# Reading a Minibinder Interface on SecB, One Mutation at a Time

The target is SecB from Bacteroidales, a preprotein translocase subunit; SecB proteins are known as chaperones in bacterial protein export. The binder is a 72-residue minibinder, altered step by step, with each mutant compared to the best design so far, which we call the parent. Structures and outcomes alike are computed by a model; nothing here is measured, and whether any of these designs really binds is unknown.

Target sequence: MQTIPYKIGQIKISQFAIFPDKYINGEEVQIHASFSFGHSVTLDSIRCTAAFSFLQKEELLLTSETQCFFDIAPEGIEQLRKEHEIPVDFLRYMATIVTGTVRGIIHAKTEGTVLNAIILPPINLVNMIEKGMPV

Starting design: QEDDDEDYKKLYKIFIVAVFPPGESPDNIKVYTPEQKKEYKKELKEIKRILKRAYKKAGLKLPKSDIKALFQ

Modelled complex:
């Protein structure tokens, strides 16, 4: 449920590296993920940054940090100012979009390596992002 | 010219740890927020140690959005 008009303005890969020689077939992969949200002073842009680290036996297999910038239409800026909050549903939606973007980036960039078998699983963000962001 | 970090306020971060067999959905996801810092302090300290070591061995720096920033 979104009431904020927006478009995706920019996608930026700020870090990406893979270490296929560290991969151990049949072993569990540990994924560490972080999401951070920010907004411009004028509220015309909201950013979601997602960082993923894939490890086996405490060795780094893959790292990705990706930023998505959402351009907020004037009507959306006014709504954010009036409500003093980026709604939780919008934060969840942004994180969902960024996660899907990263899943595609990882799959494409690992093609031809043993790491291509690693797929970023679906992540249920509703239980993980529980409140809106003050503005 | 593309350094948008300077113009952005960082107000909220979450951190997720999950362990998956390849090809399966996560069933054992742990979520850490700023509000939960004291509750999971020991566990998060160990996770931070593991990540720091893994990135150092790889010759990389931890991303800015990583677990350390959660506990400022």
């Amino acid at each position: 449920m979104q009431t904020i008009p927006y478009k995706i303005g920019q996608i930026k890969i700020s870090q990406f590296a893979i270490f296929p020689d560290k991969y151990i077939n049949g072993e569990e992969v540990q994924i560490h993920a972080s999401f951070s949200f920010g907004h411009s002073v004028t509220l015309d842009s909201i950013r979601c940054t997602a960082a993923f680290s894939f490890l086996q036996k405490e060795e780094l297999l893959l790292t990705s940090e990706t930023q998505c910038f959402f351009d907020i239409a004037p009507e959306g800026i006014e709504q954010l100012r009036k409500e003093h909050e980026i709604p939780v549903d919008f934060l969840r939606y942004m994180a969902t979009i960024v996660t899907g973007t990263v899943r595609g980036i990882i799959h494409a960039k690992t093609e031809g390596t043993v790491l291509n078998a690693i797929i970023l699983p679906p992540i249920n963000l509703v239980n993980m992002i529980e409140k809106g962001m003050p503005v | 010219q593309e350094d948008d970090d300077e113009d952005y306020k960082k107000l909220y971060k979450i951190f997720i740890v999950a362990v998956f067999p390849p090809g399966e959905s996560p069933d054992n996801i742990k979520v850490y927020t700023p509000e939960q810092k004291k509750e999971y302090k020991k566990e998060l300290k160990e996770i931070k140690r593991i990540l720091k070591r893994a990135y150092k061995k790889a010759g990389l720096k931890l991303p800015k959005s990583d677990i350390k920033a959660l506990f400022q």

In the modelled complex, the starting design lays its first strand along an edge strand of the target. Binder residues Tyr12, Ile14, Ile16, Ala18 and Phe20 make backbone hydrogen bonds with target residues Phe37, Phe35, Ala33, Ile31 and Val29, and side chains along this strand pack on the same stretch. Before the strand, a loop carries Asp5, which forms a salt bridge with target Arg47, and Tyr8, which hydrogen-bonds to target Ser45. The binder's first helix adds Leu51, packed on target His32 and Leu55, and Tyr55, hydrogen-bonded to target Ser53 and Thr63, while Arg49 and Arg53 pair with target Glu58. Near the C-terminus, Pro63 and Ser65 reach target Glu65.

## 1. Lys9→Ser and Val17→Phe

This mutant underperforms its parent in silico, so the starting design remains the parent. Lys9, in the loop before the strand, shares a backbone hydrogen bond with target His39 and packs on it; Ser9 keeps no steady contact. Val17, on the strand, packs on target His32, and Phe17 covers both His32 and target Gln30. The wider contact doesn't bring a better rank. Neighboring Leu11 also loses its backbone bond to target Phe37 and its packing on target His39 and Met133. The loosened loop may explain the drop, but the two mutations can't be separated here.

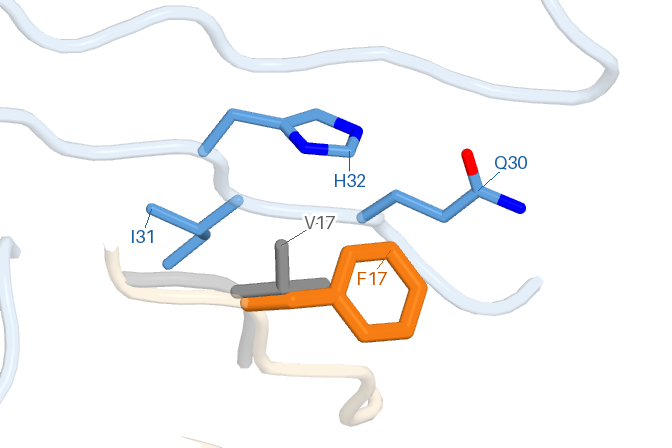
Close-up of Val17→Phe, with the old side chain in gray, the new one in orange and target residues Gln30, Ile31 and His32 in blue. Only one of the repeated predictions is pictured each time, with dashes for its possible hydrogen bonds; the text follows the consensus of the predictions, so the two can differ.

## 2. Ile16→Asn and Arg49→Leu

The calculation strongly disfavors this mutant, and the parent is unchanged. Ile16 sits mid-strand, where its backbone bonds to target Ala33 and its side chain packs on target Ala33, Phe35 and Met128. Arg49, on the first helix, forms a salt bridge with target Glu58. For the mutant, the model settles on no reliable placement, so no new contacts can be read. A plausible reason is that polar Asn suits this greasy patch poorly, while Leu49 gives up a charge pair. The share owed to each mutation stays open.

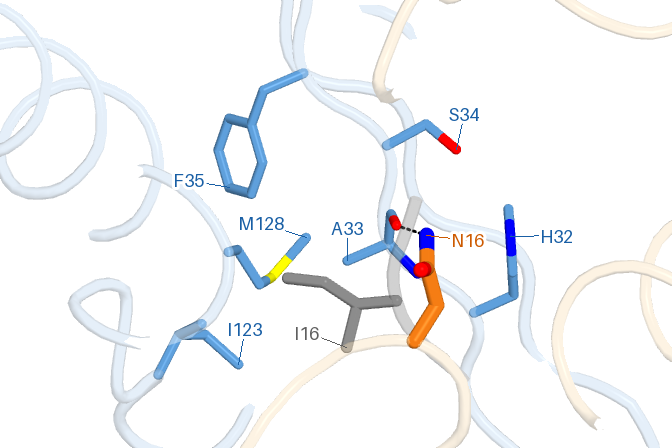
Close-up of Ile16→Asn, with target residues His32, Ala33, Ser34, Phe35, Ile123 and Met128.

## 3. Ile16→Phe and Val17→Lys

Predicted binding is far weaker for this mutant, and the starting design is still the parent. The mutations hit adjacent strand positions: Ile16, against target Ala33, Phe35 and Met128, and Val17, against target His32. Again the modelled pose is too uncertain to say what the new side chains touch. Phe16 remains hydrophobic but is bulkier than Ile, and Lys17 puts a charge where a small hydrophobic side chain sat. Either change could plausibly upset the strand, and this pair doesn't tell us which one does.

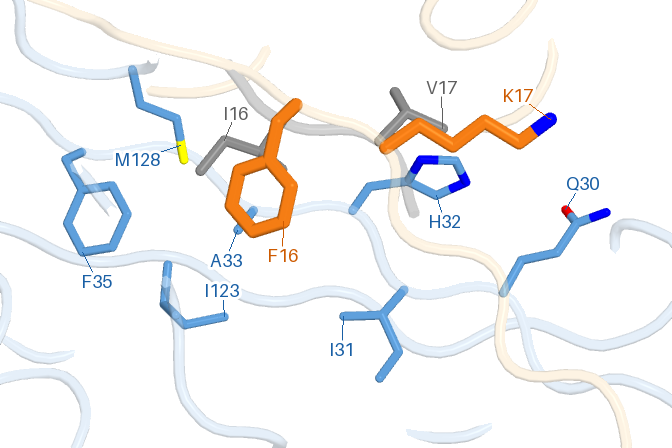
Close-up of Ile16→Phe and Val17→Lys, with target residues Gln30, Ile31, His32, Ala33, Phe35, Ile123 and Met128.

## 4. Asp7→Thr and Leu51→His

The mutant ranks lower than the parent, which is therefore kept. Asp7, in the N-terminal loop, only grazes target His39, Ser40 and Val41, and Thr7 does little more. Leu51, on the first helix, packs on target His32 and Leu55. His51 still packs on His32 and gains hydrogen bonds to target His32 and Ser53, but its packing on Leu55 is gone. Farther off, binder Leu11 loses its backbone bond to target Phe37. Perhaps the new polar contacts don't repay the lost hydrophobic one, though Asp7→Thr changes alongside.

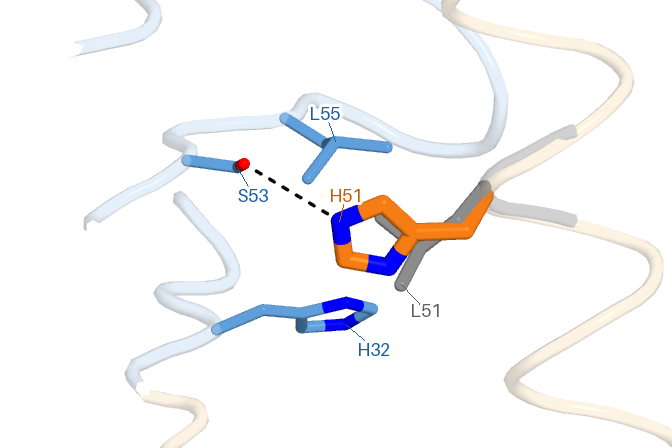
Close-up of Leu51→His, with target residues His32, Ser53 and Leu55.

## 5. Ile14→Leu and Asp66→Phe

This mutant outperforms its parent in silico, and it becomes the new parent. On the strand, Leu14 keeps Ile14's backbone bond with target Phe35 and its packing on target Ile129, and adds target Met128. The larger change in contacts is on the second helix. Asp66 merely brushes target Ser34, whereas Phe66 packs across target His32, Ala33, Ser34, Ala51, Phe52 and Ser53. Exchanging a charged side chain for a broad aromatic one probably helps on this surface, but both mutations arrive together, so neither can claim the gain alone.

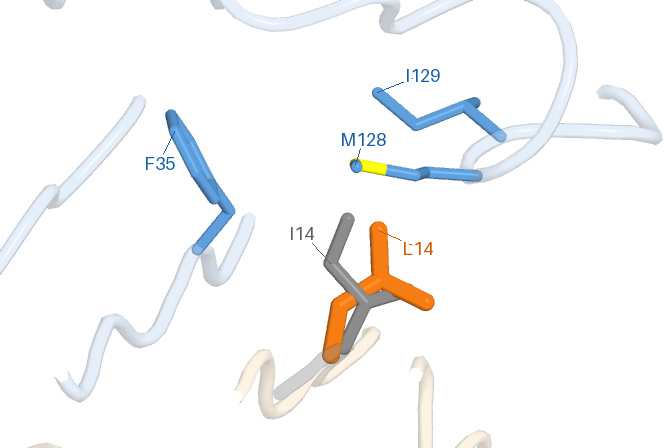
Close-up of Ile14→Leu, with target residues Phe35, Met128 and Ile129.

## 6. Lys10→Ile

The calculation sees practically no difference between this mutant and its parent, and the mutation is not carried forward. Lys10 lies in the loop before the strand and lightly touches target Phe37, Gly38 and Met133. Ile10 touches target Ser36, Phe37, Gly38 and Arg47 just as lightly. Elsewhere, binder Ile29 gains packing on target Met128, while Asp4 loses a salt bridge with target Lys12 and Tyr8 loses packing on target Gly38. With such slight contact either way, a level result is unsurprising.

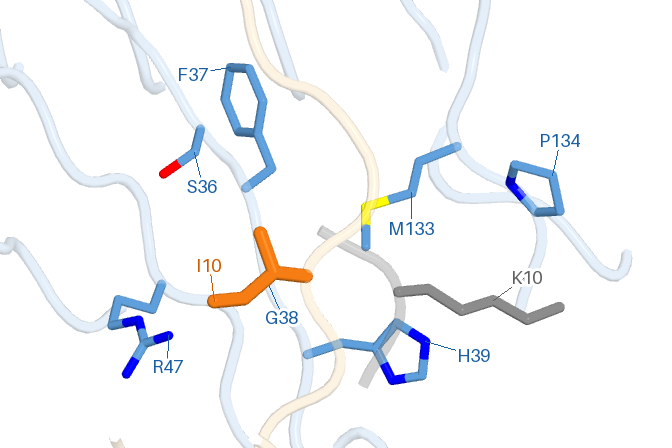
Close-up of Lys10→Ile, with target residues Ser36, Phe37, Gly38, His39, Arg47, Met133 and Pro134.

## 7. Lys13→Val and Phe66→Tyr

Mutant and parent rank about level, so the parent keeps Lys13 and Phe66. Position 13, on the strand, makes only light contact with the target as either Lys or Val. On the second helix, Tyr66 retains most of Phe66's packing, losing target Phe52, and its side chain adds hydrogen bonds to Ser53 and to the backbone of His32 and Ser53, all on the target. Those extra bonds come with no predicted gain. Both residues are aromatic and of similar size, which may be why they rank alike.

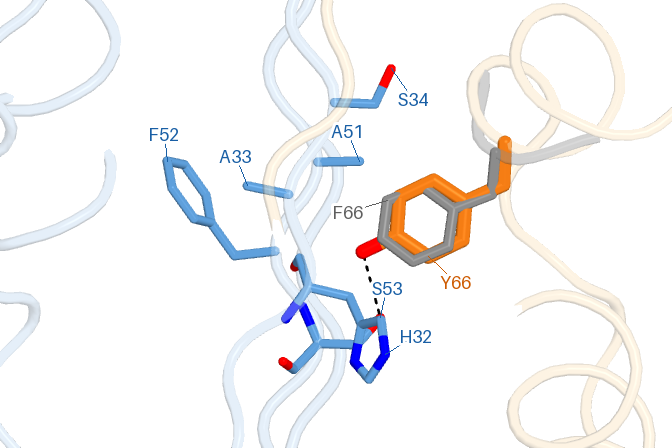
Close-up of Phe66→Tyr, with target residues His32, Ala33, Ser34, Ala51, Phe52 and Ser53.

## 8. Lys10→Trp and Pro63→Val

The modelled interaction is neither clearly stronger nor clearly weaker, and the parent stands. Trp10 packs on target Met133, which Lys10 only touches. Pro63, in the loop between the helices, packs on target Ala51 and Glu65; Val63 does the same and adds target Gln15. Binder Ile29 also gains packing on target Met128. More contact thus appears at both sites without moving the rank, and the contacts themselves don't say why.

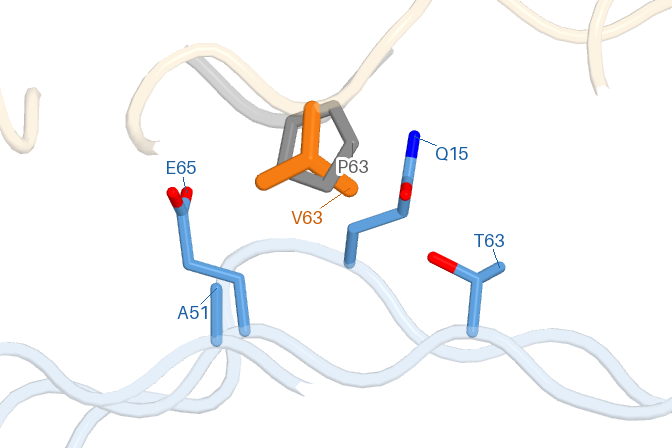
Close-up of Pro63→Val, with target residues Gln15, Ala51, Thr63 and Glu65.

## 9. Val19→Gln and Ile50→Thr

This mutant ranks on a par with the parent, which is retained. Val19, near the end of the strand, packs on target Glu28 and Gln30, and Gln19 keeps only Gln30. Ile50, on the first helix, packs on target Glu58, where Thr50 makes only light contact. The salt bridge between binder Arg49 and target Glu58 disappears, yet Arg53 now packs on Glu58, and Asp4 gains a backbone hydrogen bond to target Arg47. Losses and gains may roughly cancel.

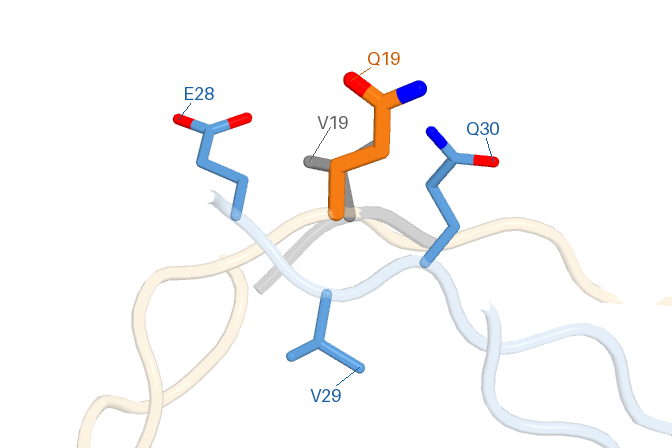
Close-up of Val19→Gln, with target residues Glu28, Val29 and Gln30.

## 10. Lys9→Ser

Tested alone on the current parent, this mutation leaves the predicted binding essentially unchanged, and Lys9 stays. Ser9 gives up the side-chain packing on target His39 but keeps the backbone hydrogen bond with it. That backbone bond, which a change of side chain need not disturb, may be what matters here. In the first mutant the same mutation came with Val17→Phe, and the bond was lost. The comparison casts some suspicion on Phe17, though the parents differ.

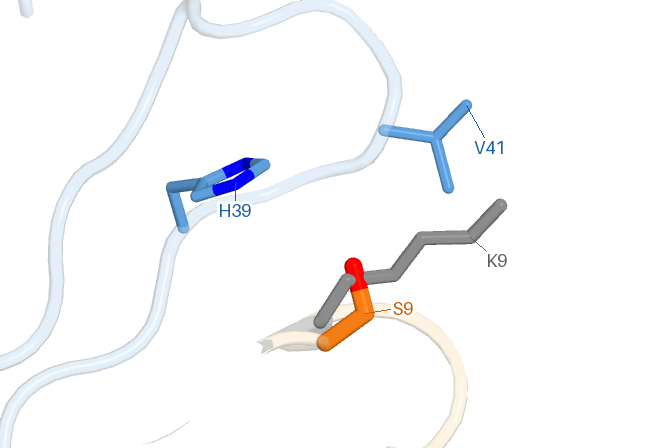
Close-up of Lys9→Ser, with target residues His39 and Val41.

## 11. Pro21→Tyr

The mutant is predicted to bind more tightly than its parent and takes over as the new parent. Pro21 sits just past the strand and scarcely meets target Glu28. Tyr21 packs on target Glu27 and Glu28. Next to it, Phe20 gains packing on target Phe54 and Pro22 on target Val29, while Asp4 loses its salt bridge with target Lys12 and Leu14 its packing on target Met128. As this is a single mutation, the gain belongs to it, and the larger aromatic side chain likely helps by filling space that Pro leaves open.

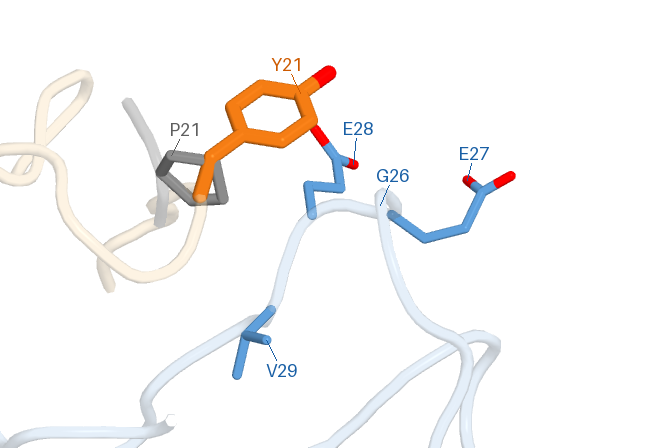
Close-up of Pro21→Tyr, with target residues Gly26, Glu27, Glu28 and Val29.

## 12. Lys9→Leu and Phe20→Lys

The calculation disfavors this mutant, and the Tyr21 design remains the parent. Leu9 keeps the backbone bond and packing with target His39 but drops target Val41. Phe20, at the strand's end, bonds through its backbone to target Val29 and packs on target Val29, Ile31, Phe54 and Pro121. Lys20 loses all of that and only skims Val29 and Gln30. Binder Tyr12 also loses its backbone bond with target Phe37. A charged side chain probably fits this hydrophobic pocket badly, although Lys9→Leu may contribute.

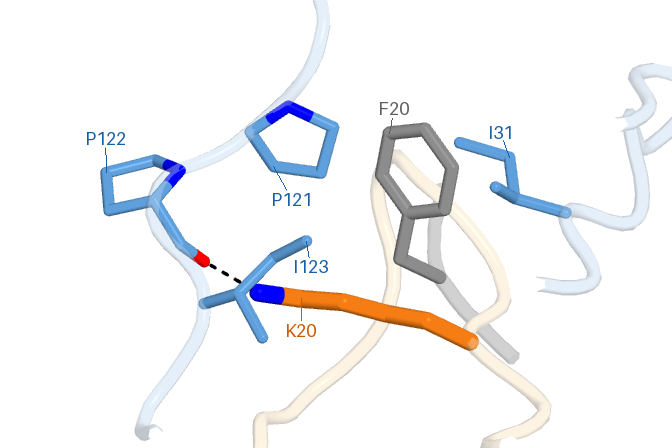
Close-up of Phe20→Lys, the old binder laid onto the new pose, with target residues Ile31, Pro121, Pro122 and Ile123.

## 13. Leu11→Phe and Ala58→Ile

This mutant ranks higher than its parent and replaces it. Leu11, in the loop leading into the strand, touches target Phe37, Gly38, Arg47 and Met133 only lightly, while Phe11 packs on Gly38. Ala58, at the end of the first helix, packs on target Phe19 and Leu60, and the larger Ile58 packs on the same two residues. Binder Lys10 gains target Val135, and Phe20 loses target Phe54. Added hydrophobic bulk at both sites is a reasonable explanation, but the gain can't be divided between them.

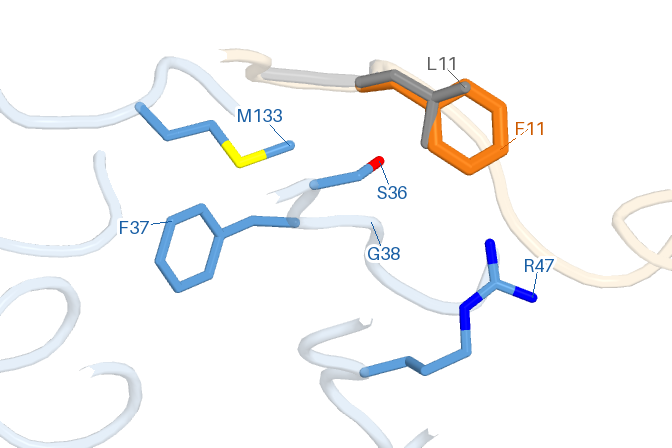
Close-up of Leu11→Phe, with target residues Ser36, Phe37, Gly38, Arg47 and Met133.

## 14. Asp4→Ser and Tyr12→Phe

Predicted binding falls sharply, and both mutations are dropped. Asp4, in the N-terminal loop, lightly touches target Arg47; Ser4 has no steady contact and no charge to offer. Tyr12 opens the strand with a backbone bond to target Phe37 and packing on target Phe37 and Met133. Phe12 loses these and just grazes target Phe35 and Ser36. Since Phe differs from Tyr only by lacking the hydroxyl, that polar group may matter, but the contacts don't show how, and Asp4→Ser is a possible partner in the loss.

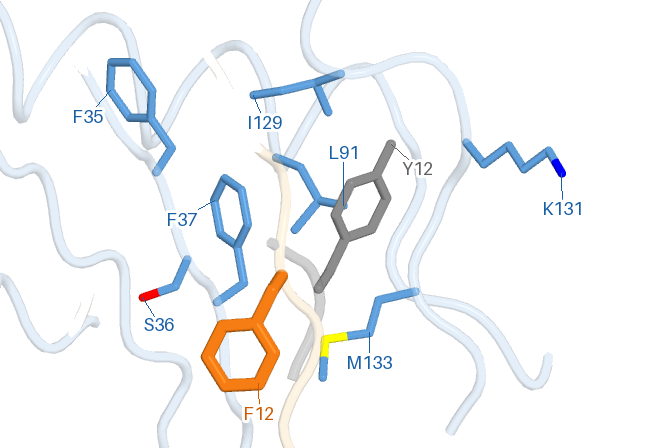
Close-up of Tyr12→Phe, with target residues Phe35, Ser36, Phe37, Leu91, Ile129, Lys131 and Met133.

## 15. Phe11→Leu and Val17→Leu

The mutant ranks far lower, so Phe11 and Val17 are kept. Leu11 restores the earlier residue and loses Phe11's packing on target Gly38. Leu17 packs on target His32, just as Val17 does. Around them, Asp5 loses its salt bridge with target Arg47, Lys9 its packing on target Val41 and Lys10 its packing on target Val135. The smaller side chain at position 11 may loosen this loop. How much Val17→Leu adds is unclear, because its own contact looks intact.

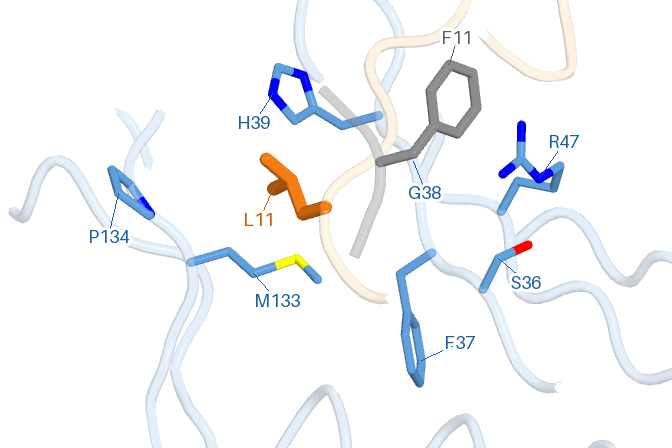
Close-up of Phe11→Leu, with target residues Ser36, Phe37, Gly38, His39, Arg47, Met133 and Pro134.

## 16. Pro22→Ala and Ile29→Val

In silico, this mutant falls well short of its parent, which carries on unaltered. Both positions are in the loop after the first strand: Pro22 packs on target Val29, and Ile29 on target Met128. Each mutation trims a hydrophobic side chain, which may cost packing. The model gives no dependable pose, however, so the lost contacts can't be checked, nor the blame assigned.

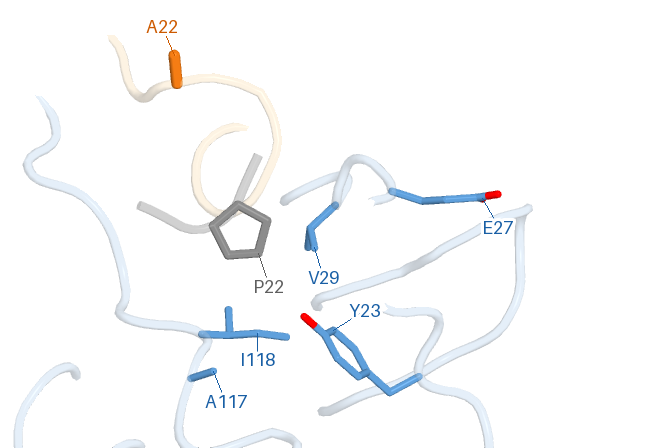
Close-up of Pro22→Ala, the mutant laid onto the earlier design's pose, with target residues Tyr23, Glu27, Val29, Ala117 and Ile118.

## 17. Pro22→Ile

On its own, this mutation makes the modelled interaction weaker, and Pro22 stays. Locally, Ile22 looks richer: it gains a backbone bond with target Val29 and packs on target Val29, Ile31 and Ile118, while neighboring Tyr21 gains a hydrogen bond to target Gln30. At the other end of the strand, though, Tyr12 loses its backbone bond and packing with target Phe37, and Lys10 loses target Val135. The local gains possibly come at the expense of that distant pairing.

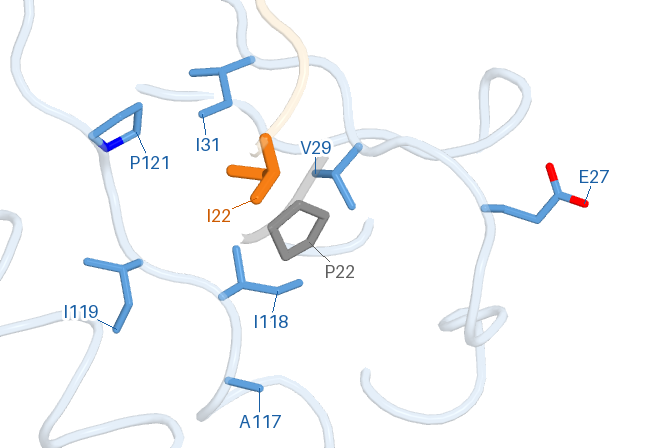
Close-up of Pro22→Ile, with target residues Glu27, Val29, Ile31, Ala117, Ile118, Ile119 and Pro121.

## 18. Ile50→Thr

Mutant and parent are nearly indistinguishable to the calculation, and Ile50 is retained. Both Ile50 and Thr50 pack on target Glu58 from the first helix. The mutant gains salt bridges from Glu35 to target Lys131 and from Arg53 to target Glu58, while Lys57 loses its packing on target Glu59. Thr is more polar than Ile, but beside a charged residue such as Glu58 that difference may count for little.

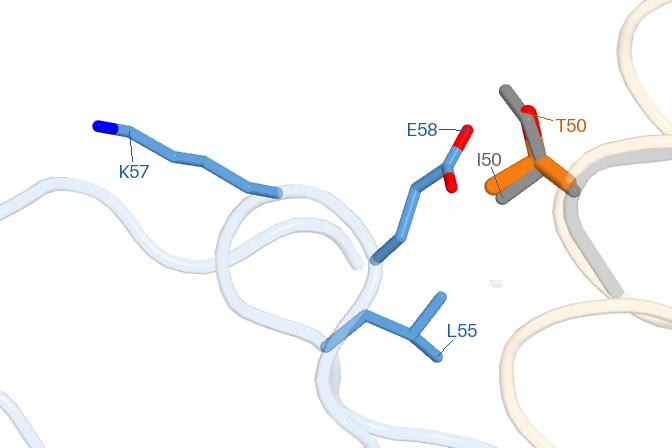
Close-up of Ile50→Thr, with target residues Leu55, Lys57 and Glu58.

## The best design and what this target wants

The overall best is the mutant from section 13, which carries Leu11→Phe, Ile14→Leu, Pro21→Tyr, Ala58→Ile and Asp66→Phe. It ranks far higher than the starting design, and its modelled interface is confident.

Best design: QEDDDEDYKKFYKLFIVAVFYPGESPDNIKVYTPEQKKEYKKELKEIKRILKRAYKKIGLKLPKSFIKALFQ

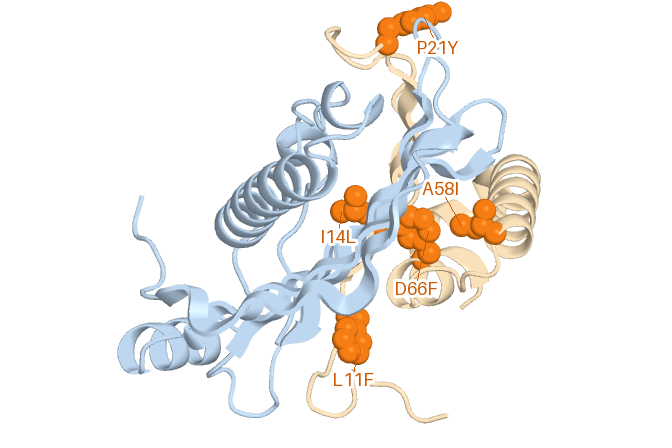
The whole final complex, with the target in pale blue, the binder in pale orange and the side chains that differ from the start as orange spheres.

The predictions favor a binder strand that stays paired with target residues Val29 to Phe37. Along it, they favor Ile at position 16, Val at 17 and Phe at 20: every replacement tried there ranks lower, though always with a second mutation present. Tyr12 also looks worth keeping, with the same doubt. Leu14 belongs to a favored pair.

Aromatic side chains do well around this strand. Tyr21 is the clearest case, since it was tested alone. Phe11 and Phe66 each arrive with a partner, and Tyr serves about as well as Phe at 66. On the first helix, Leu51 appears to suit the patch formed by target His32 and Leu55, and Ile58 is favored alongside Phe11. Pro22 is best left alone: Ile is disfavored there by itself, and Ala as part of a pair.

Other positions are tolerant. Lys9→Ser, Lys10→Ile and Ile50→Thr each change little alone, and positions 13, 19 and 63 accept the replacements tried in pairs.

What the predictions advise against is placing polar or charged side chains against the target's hydrophobic patches, and judging a mutation by its local contacts alone. Several mutants gain contacts at the mutated site and still rank no higher, sometimes while backbone pairing is lost elsewhere.